What a small helical binder needs against Selenoprotein W-related protein

Picture the surface first. On the target, the binder covers the end of one helix, the loop just after it, and the length of a second helix. The patch is mixed: greasy side chains and small alanines lie in the middle, with a tryptophan toward one end and several acidic residues scattered around them. The target is Selenoprotein W-related protein from Undibacterium, and the binder is a 63-residue minibinder. Everything I say about binding comes from a computed prediction, and the structures are modelled too; none of it is measured.

Here is the target: MISNINIGGSAITAESVAHAHAVTITYCRPCGFAASAINTAAALRMQLGLDADLISSKSGKFEVSVNGRAVAKKSGYGFPEEWQIVDAVAAALEIA
And here is the binder we start from: PFDFSKKLSPEEVYRLTRVVNNEYGASARAIREVLRILRRQGNPEGVRRFKRWTRVFLRNRAQ

Predicted starting complex, target first:
Amino acid sequence: MISNINIGGSAITAESVAHAHAVTITYCRPCGFAASAINTAAALRMQLGLDADLISSKSGKFEVSVNGRAVAKKSGYGFPEEWQIVDAVAAALEIA
Amino acid sequence: PFDFSKKLSPEEVYRLTRVVNNEYGASARAIREVLRILRRQGNPEGVRRFKRWTRVFLRNRAQ
């Protein structure tokens, strides 16, 4: 039902709204973070069955967001481990 | 390969989940076997992580 149907839904319900969770990986391309972004996207597909959007920027950032909320990011201490990123995304998807 | 005689670390549970999803299609039998192993070694954090990752995987696969 909600998920009824063959095709997506509407208004405040499941129909016309593509209720795919939006997982994005924002990364600094000039910093050389593209490989990390591609590897993270592959991990999310292999472990959670989802396709993340890759968004490049110049801001020194490496950040994974679910529905617009950051759930994992590079800090001054370095990159989060792959399993930690996947777990943070999975936790956010279970709540949404 | 995995050494099941010792408690698996989070990274090892993560890699084992990848094997279940990609080589065994997250079959009910493979899931039960992994849960039995993790419970026998006293790894409740591993159980929680494996269940979470597998539930989300199965949900997304069914879209």

On the target, the first helix and its loop give us M46, Q47, L48 and G49. The second helix gives W83, V86, A90 and L93, with the acids E81, E82, D87 and E94 around them. The binder answers with its helix 1 and helix 3. In helix 1, binder Y14 sits against target W83 and V86 and hydrogen-bonds to E82, while binder E11 sits uncomfortably close to target E81, negative beside negative. In helix 3, binder W53 and F57 cover target L48, and binder R49, R52 and R55 lie among the acids. Helix 2 stays largely out of it. We try swaps one trial after another, always on the current lead.

Trial 1. Quick pass on N22→H, R52→L and V56→I: as a set, they seem to help binding, by a plain margin, and become the current lead. Binder N22, in helix 1, hardly met the target; H22 now rests on target M46 and hydrogen-bonds to its backbone. In helix 3, R52 had paired with target D87 and E94, and L52 gives that up to sit on A90 and E94. Binder R49 picks up the pairing with D87. I56 keeps V56's contacts with L48 and A90 and adds L93. A likely reason is the better greasy cover over A90 and L93, though the three swaps can't be separated.

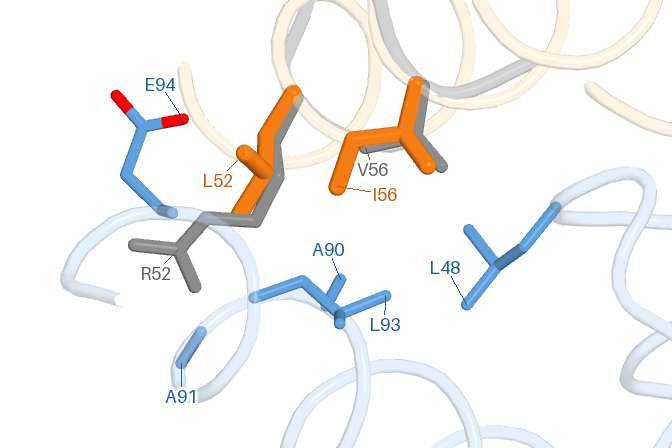
R52→L and V56→I near target L48, A90, A91, L93 and E94, with the old side chains in gray, the new ones in orange and the target's residues in blue. These views use one predicted model apiece and draw its polar contacts as dashes; only those that persist from model to model count as bonds in the text.

Trial 2. Were the binder to take on L35→F, the result would be no real change in predicted binding, so the current lead stays. Residue 35 is in binder helix 2, and neither the leucine nor the phenylalanine holds any steady contact with the target. A larger greasy side chain probably has little to gain where there is no lasting partner.

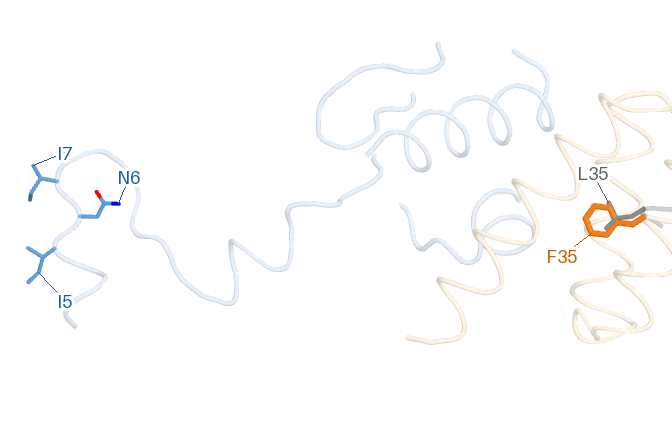
L35→F in the binder, with target residues I5, N6 and I7.

Trial 3. Per the model, R18→I with R59→N probably impairs recognition of the target, and badly; neither is kept. In the current lead, binder R18 in helix 1 lies on target M46 and pairs with the acid E82. Binder R59, near the end of helix 3, has no steady contact. With both swapped, the model no longer settles on a trustworthy arrangement, so there are no new contacts to read. Isoleucine can't offer E82 a positive charge, which may be part of the trouble, but R59→N came along too.

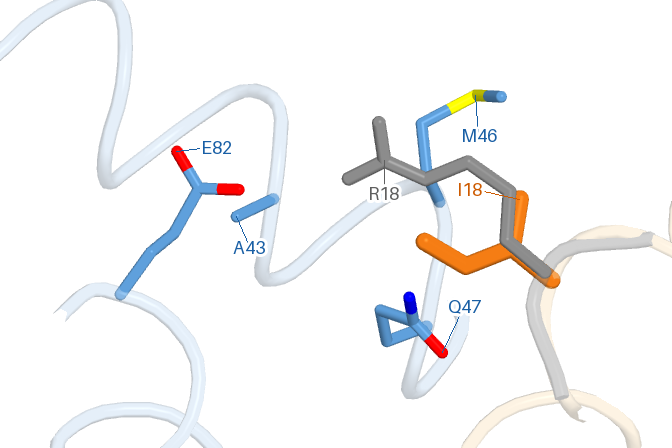
R18→I laid onto the earlier design's pose, with target residues A43, M46, Q47 and E82.

Trial 4. Once K51→E is introduced, the predicted interaction between this binder and the target strengthens by a large margin, and E51 joins the current lead. Yet residue 51, in binder helix 3, has no steady target contact before or after. Elsewhere, binder N21 gains side-chain hydrogen bonds to the backbone of target M46 and Q47, and R18 now reaches Q47, while H22 loses its hydrogen bond to M46. Those shifts don't explain so big a gain. One guess is that a negative charge eases the crowd of arginines along helix 3.

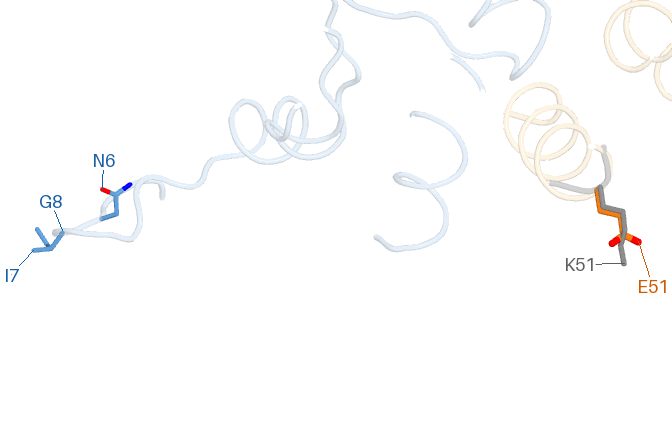
K51→E in the binder, with target residues N6, I7 and G8.

Trial 5. The set P10→A, R55→F and N60→F is likely a setback, a large one in the prediction, and the current lead holds. Binder P10, at the start of helix 1, rests on target W83. In helix 3, R55 pairs with target E94, and N60 sits on G49 and hydrogen-bonds to the backbone of L48. The model gives no dependable pose for the triple variant. Phenylalanine has no charge for E94 and can't replace asparagine's polar contact, so either helix 3 swap could be costly; the trial doesn't say which.

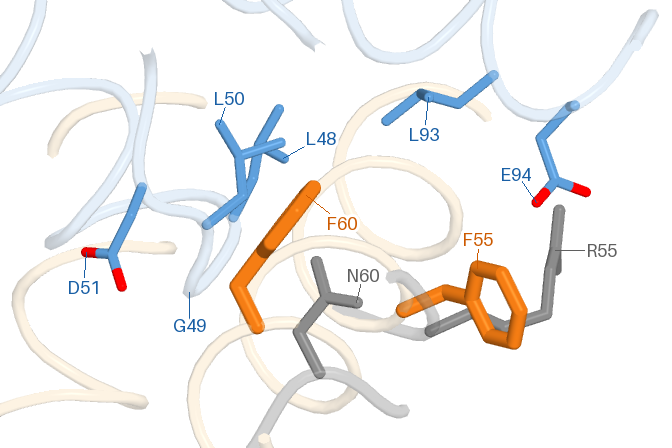
N60→F and R55→F laid onto the earlier design's pose, with target residues L48, G49, L50, D51, L93 and E94.

Trial 6. Adding N21→D, R55→W and R59→Y to the binder should make binding much weaker, so none is carried forward. Binder N21 hydrogen-bonds to the backbone of target M46 and Q47, while R55 and R59 both pair with target E94. The new complex can't be placed with confidence. Two positive charges facing E94 disappear at once, and that is a plausible cause, though N21→D may add to it.

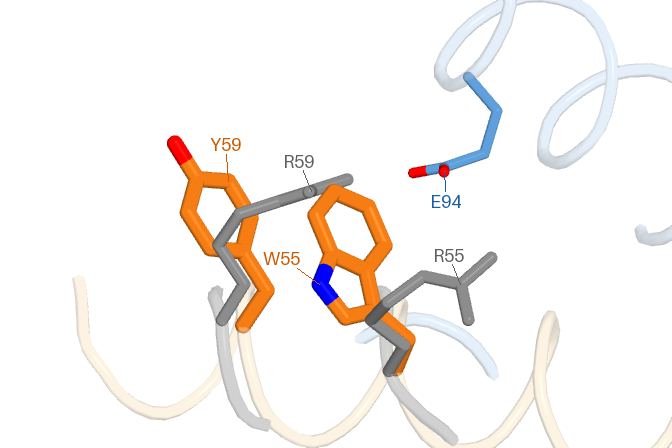
R59→Y and R55→W laid onto the earlier design's pose, with target residue E94.

Trial 7. Quick pass on E11→R, R18→Q and I56→Y: together they seem to hurt binding, heavily, and the current lead stays. Binder E11 lies on target W83, R18 on M46 and Q47, and I56 on L48, A90 and L93. The variant's pose is too uncertain to show what replaces these contacts. Tyrosine is bulkier and more polar than isoleucine, so it may suit that greasy spot poorly, but all three swaps remain suspects.

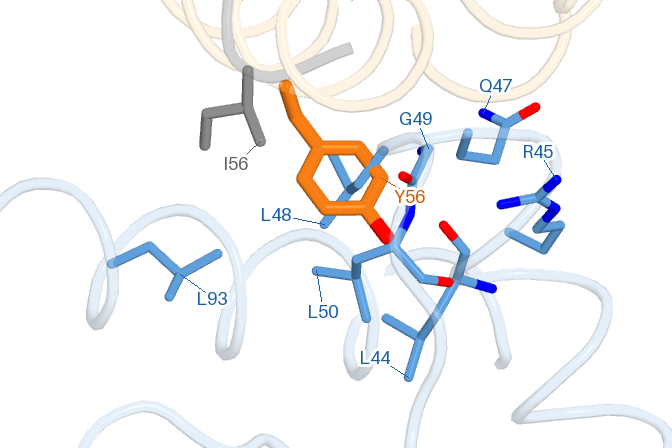
I56→Y laid onto the earlier design's pose, with target residues L44, R45, Q47, L48, G49, L50 and L93.

Trial 8. Were the binder to take on I56→F and F57→L, the result would be a large predicted loss of binding, and the current lead is unchanged. These are neighbors in helix 3: I56 covers target L48, A90 and L93, while F57 covers Q47, L48 and G49. The pair keeps the surface greasy but moves the aromatic ring over by one position, and the model loses its grip on the complex. It may be shape, more than greasiness, that matters here.

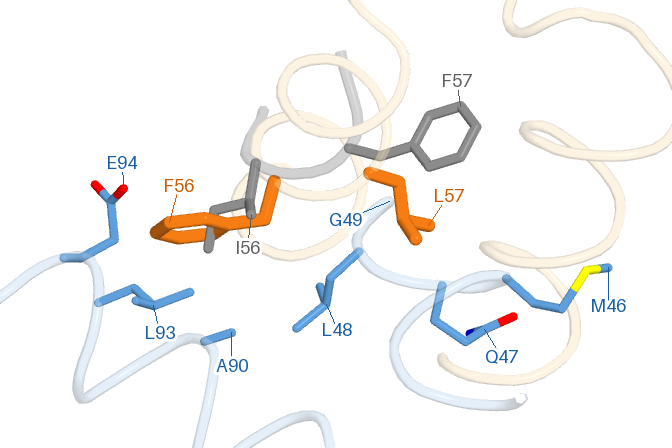
I56→F and F57→L laid onto the earlier design's pose, with target residues M46, Q47, L48, G49, A90, L93 and E94.

Trial 9. Per the model, E11→K with N21→L probably enhances recognition of the target, a plain gain, and both swaps enter the current lead. Binder K11 stays on target W83 and now pairs with E81, where the old glutamate had the same charge as its neighbor. L21 trades N21's hydrogen bonds to the backbone of M46 and Q47 for greasy contact with Q47, and binder H22 regains its hydrogen bond to the backbone of M46. Opposite charges at E81 offer one sensible reason, but the share of each swap is unknown.

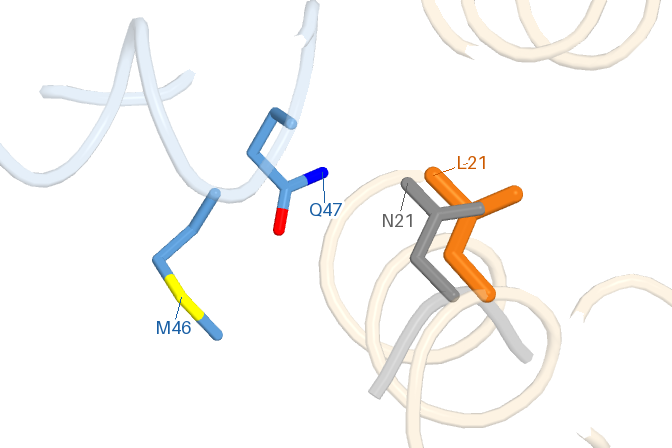
N21→L in the binder, with target residues M46 and Q47.

Trial 10. Once K11→P and R49→F are introduced, the predicted interaction between this binder and the target weakens sharply, and the current lead stays put. Binder K11 pairs with target E81 and lies on W83; in helix 3, R49 pairs with target D87. No reliable pose comes back. Both swaps remove a positive charge that faces an acid, which could account for the loss, without telling us which matters more.

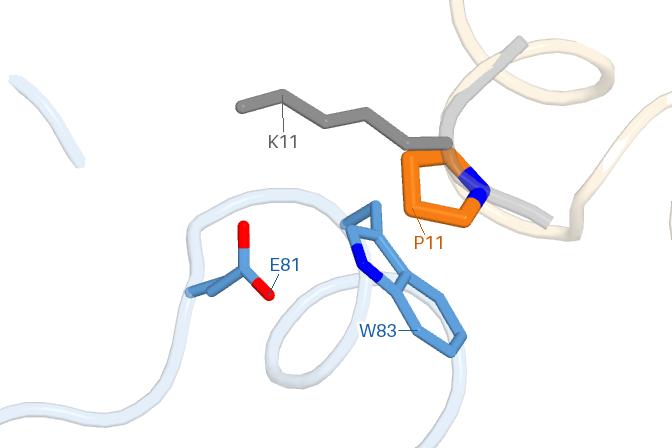
K11→P laid onto the earlier design's pose, with target residues E81 and W83.

Trial 11. The pair K11→E and F57→Y is likely a wash, and the current lead is kept. Binder E11 still lies on target W83 but gives up the pairing with E81. Y57 still covers Q47, L48 and G49, losing only M46. Tyrosine keeps the aromatic ring, which may be why position 57 takes it calmly. As a pair the swaps balance out, though one could be hiding the other's effect.

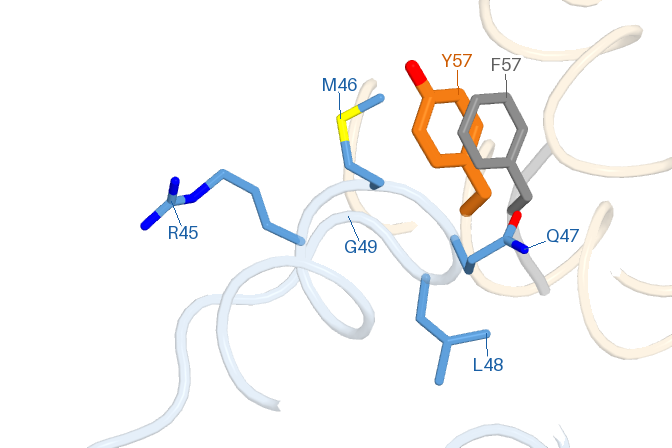
F57→Y in the binder, with target residues R45, M46, Q47, L48 and G49.

Trial 12. Adding P10→E, R49→Y and R55→M to the binder should make binding far weaker, and the current lead remains. Binder P10 rests on target W83, R49 pairs with D87, and R55 pairs with E94. The model can't place the variant convincingly. Helix 3 loses two positive charges that had acids opposite them, a reasonable suspect, with P10→E as a possible accomplice.

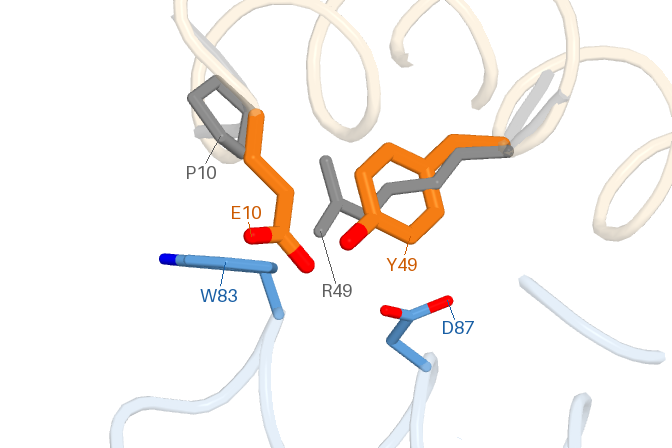
R49→Y and P10→E laid onto the earlier design's pose, with target residues W83 and D87.

Trial 13. Quick pass on P10→G: it seems binding-neutral in the prediction, and the current lead keeps its proline. This swap is alone, so we can read it directly. Binder P10 rests on target W83, and G10 scarcely reaches it. Glycine has no side chain to offer, so the proline's contact probably contributes little; binder Y14 and K11 also touch that tryptophan.

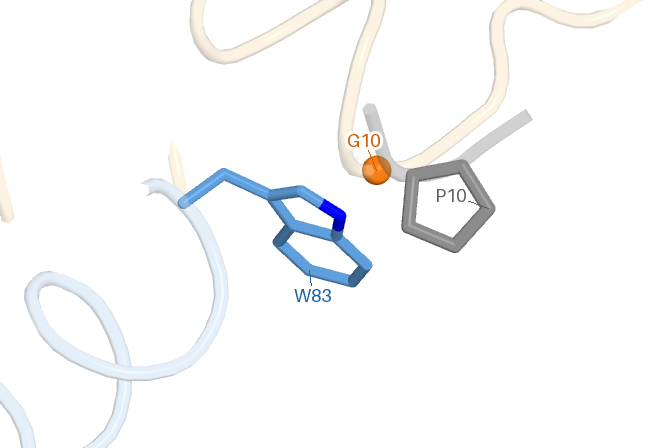
P10→G in the binder, with target residue W83.

Trial 14. Were the binder to take on W53→R, the result would be a large predicted loss of binding, so the tryptophan stays in the current lead. Again the swap is alone. Binder W53, in helix 3, covers target L48 and D87 and hydrogen-bonds to D87. R53 still touches L48 and even forms a salt bridge with D87, but binder R49 moves off D87's surface and R55 loses its pairing with E94. Arginine brings charge but not the broad aromatic face, and that is probably what this spot misses.

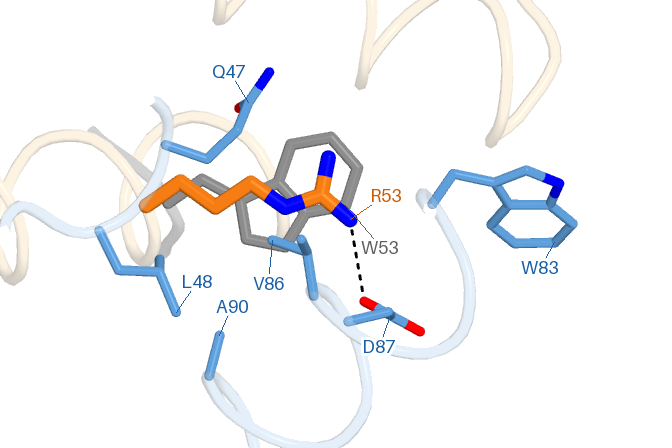
W53→R in the binder, with target residues Q47, L48, W83, V86, D87 and A90.

Trial 15. Per the model, K11→H with L52→Y probably impairs recognition of the target, by a wide margin, and the current lead stands. Binder K11 pairs with target E81 and lies on W83, while L52 sits on A90 and E94. The variant yields no pose worth reading. Tyrosine is much larger than leucine and may crowd the surface by A90, though K11→H can't be cleared.

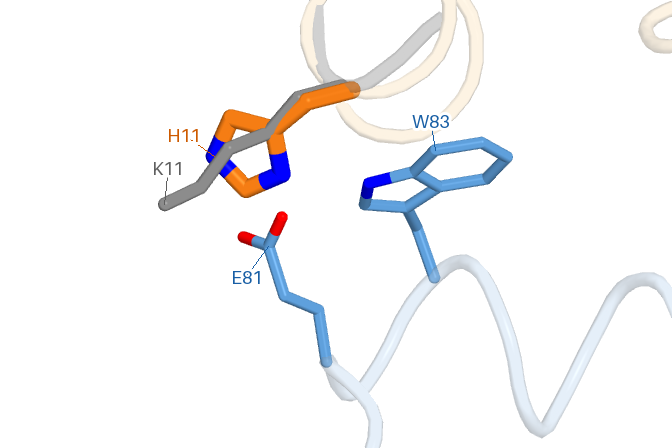
K11→H laid onto the earlier design's pose, with target residues E81 and W83.

Trial 16. Once F57→V is introduced, the predicted interaction between this binder and the target weakens, plainly though not drastically, and the current lead keeps F57. This is another single swap. Binder F57 covers target M46, Q47, L48 and G49; V57 keeps only Q47 and L48. Binder R59 gains a pairing with E94, but that doesn't make up the difference. Valine is smaller and has no ring, so it probably leaves part of the surface uncovered.

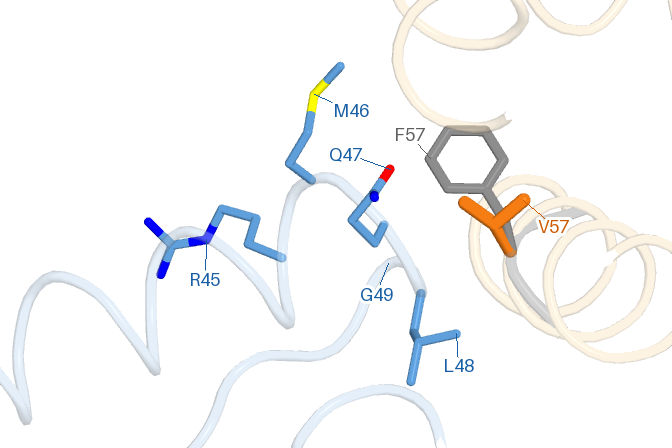
F57→V in the binder, with target residues R45, M46, Q47, L48 and G49.

Trial 17. The set P10→A, Y14→F and R59→P is likely a setback, and a large one, so the current lead is untouched. Binder Y14 lies on target Q47, E82, W83 and V86 and hydrogen-bonds to E82; its backbone also bonds to Q47. Binder P10 rests on W83, and R59 only grazes L93. The model offers no firm pose. Phenylalanine lacks the hydroxyl that tyrosine has for E82, which may matter, but a proline placed in helix 3 could do harm as well.

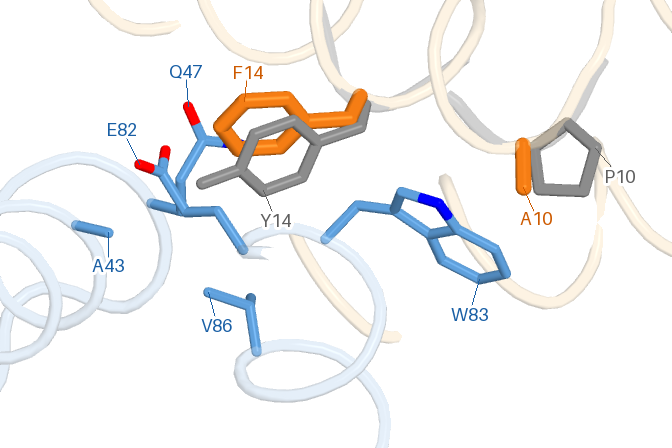
Y14→F and P10→A laid onto the earlier design's pose, with target residues A43, Q47, E82, W83 and V86.

So the best design is the lead set in trial 9. It carries E11→K, N21→L, N22→H, K51→E, R52→L and V56→I, and it is predicted to bind far better than the starting binder.

The best design: PFDFSKKLSPKEVYRLTRVVLHEYGASARAIREVLRILRRQGNPEGVRRFELWTRIFLRNRAQ

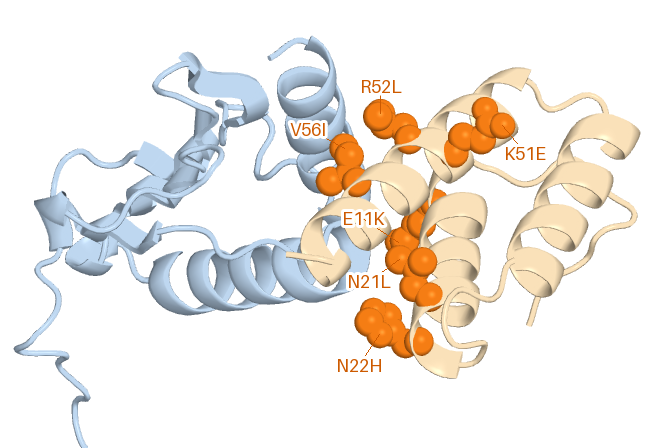
The whole final complex, with the target in pale blue, the binder in pale orange, and the side chains that differ from the start as orange spheres.

What does this target want from a binder? The predictions favor two helices that share the work. On helix 3, the clearest call is for an aromatic at 53: tryptophan swapped alone for arginine costs a great deal, even with a new salt bridge to D87. Position 57 also favors a ring. Valine alone is worse, tyrosine looks tolerable in a pair, and leucine failed only alongside another swap. Between them, I56 and L52 suit the greasy and small residues around L48, A90 and L93. The larger aromatics tried at those two positions all sat in losing sets, so the case against them is suggestive, not settled.

Around that core, the predictions favor keeping positive charge near the acids: R49 by D87, R55 by E94, and R18 on helix 1. Every set that removed one of these arginines did much worse, but none was tested alone. Y14 looks worth keeping for both its ring and its hydroxyl, with the same caution, and so does N60 by L48 and G49.

Other places are looser. P10 can become glycine at little predicted cost. Lysine at 11 makes sense beside E81, yet glutamate there, paired with F57→Y, came out even, so that salt bridge may not be essential. L21 and H22 belong to winning sets, but their own shares are unknown, and R59's role stays unclear. E51 helps greatly on its own with no contact to explain it, a reminder that residues away from the interface can matter too. What the predictions warn against is stripping positive charge from beside the acids, trading the aromatics at 53 and 57 for something without a ring, and, more tentatively, forcing bulk in over A90.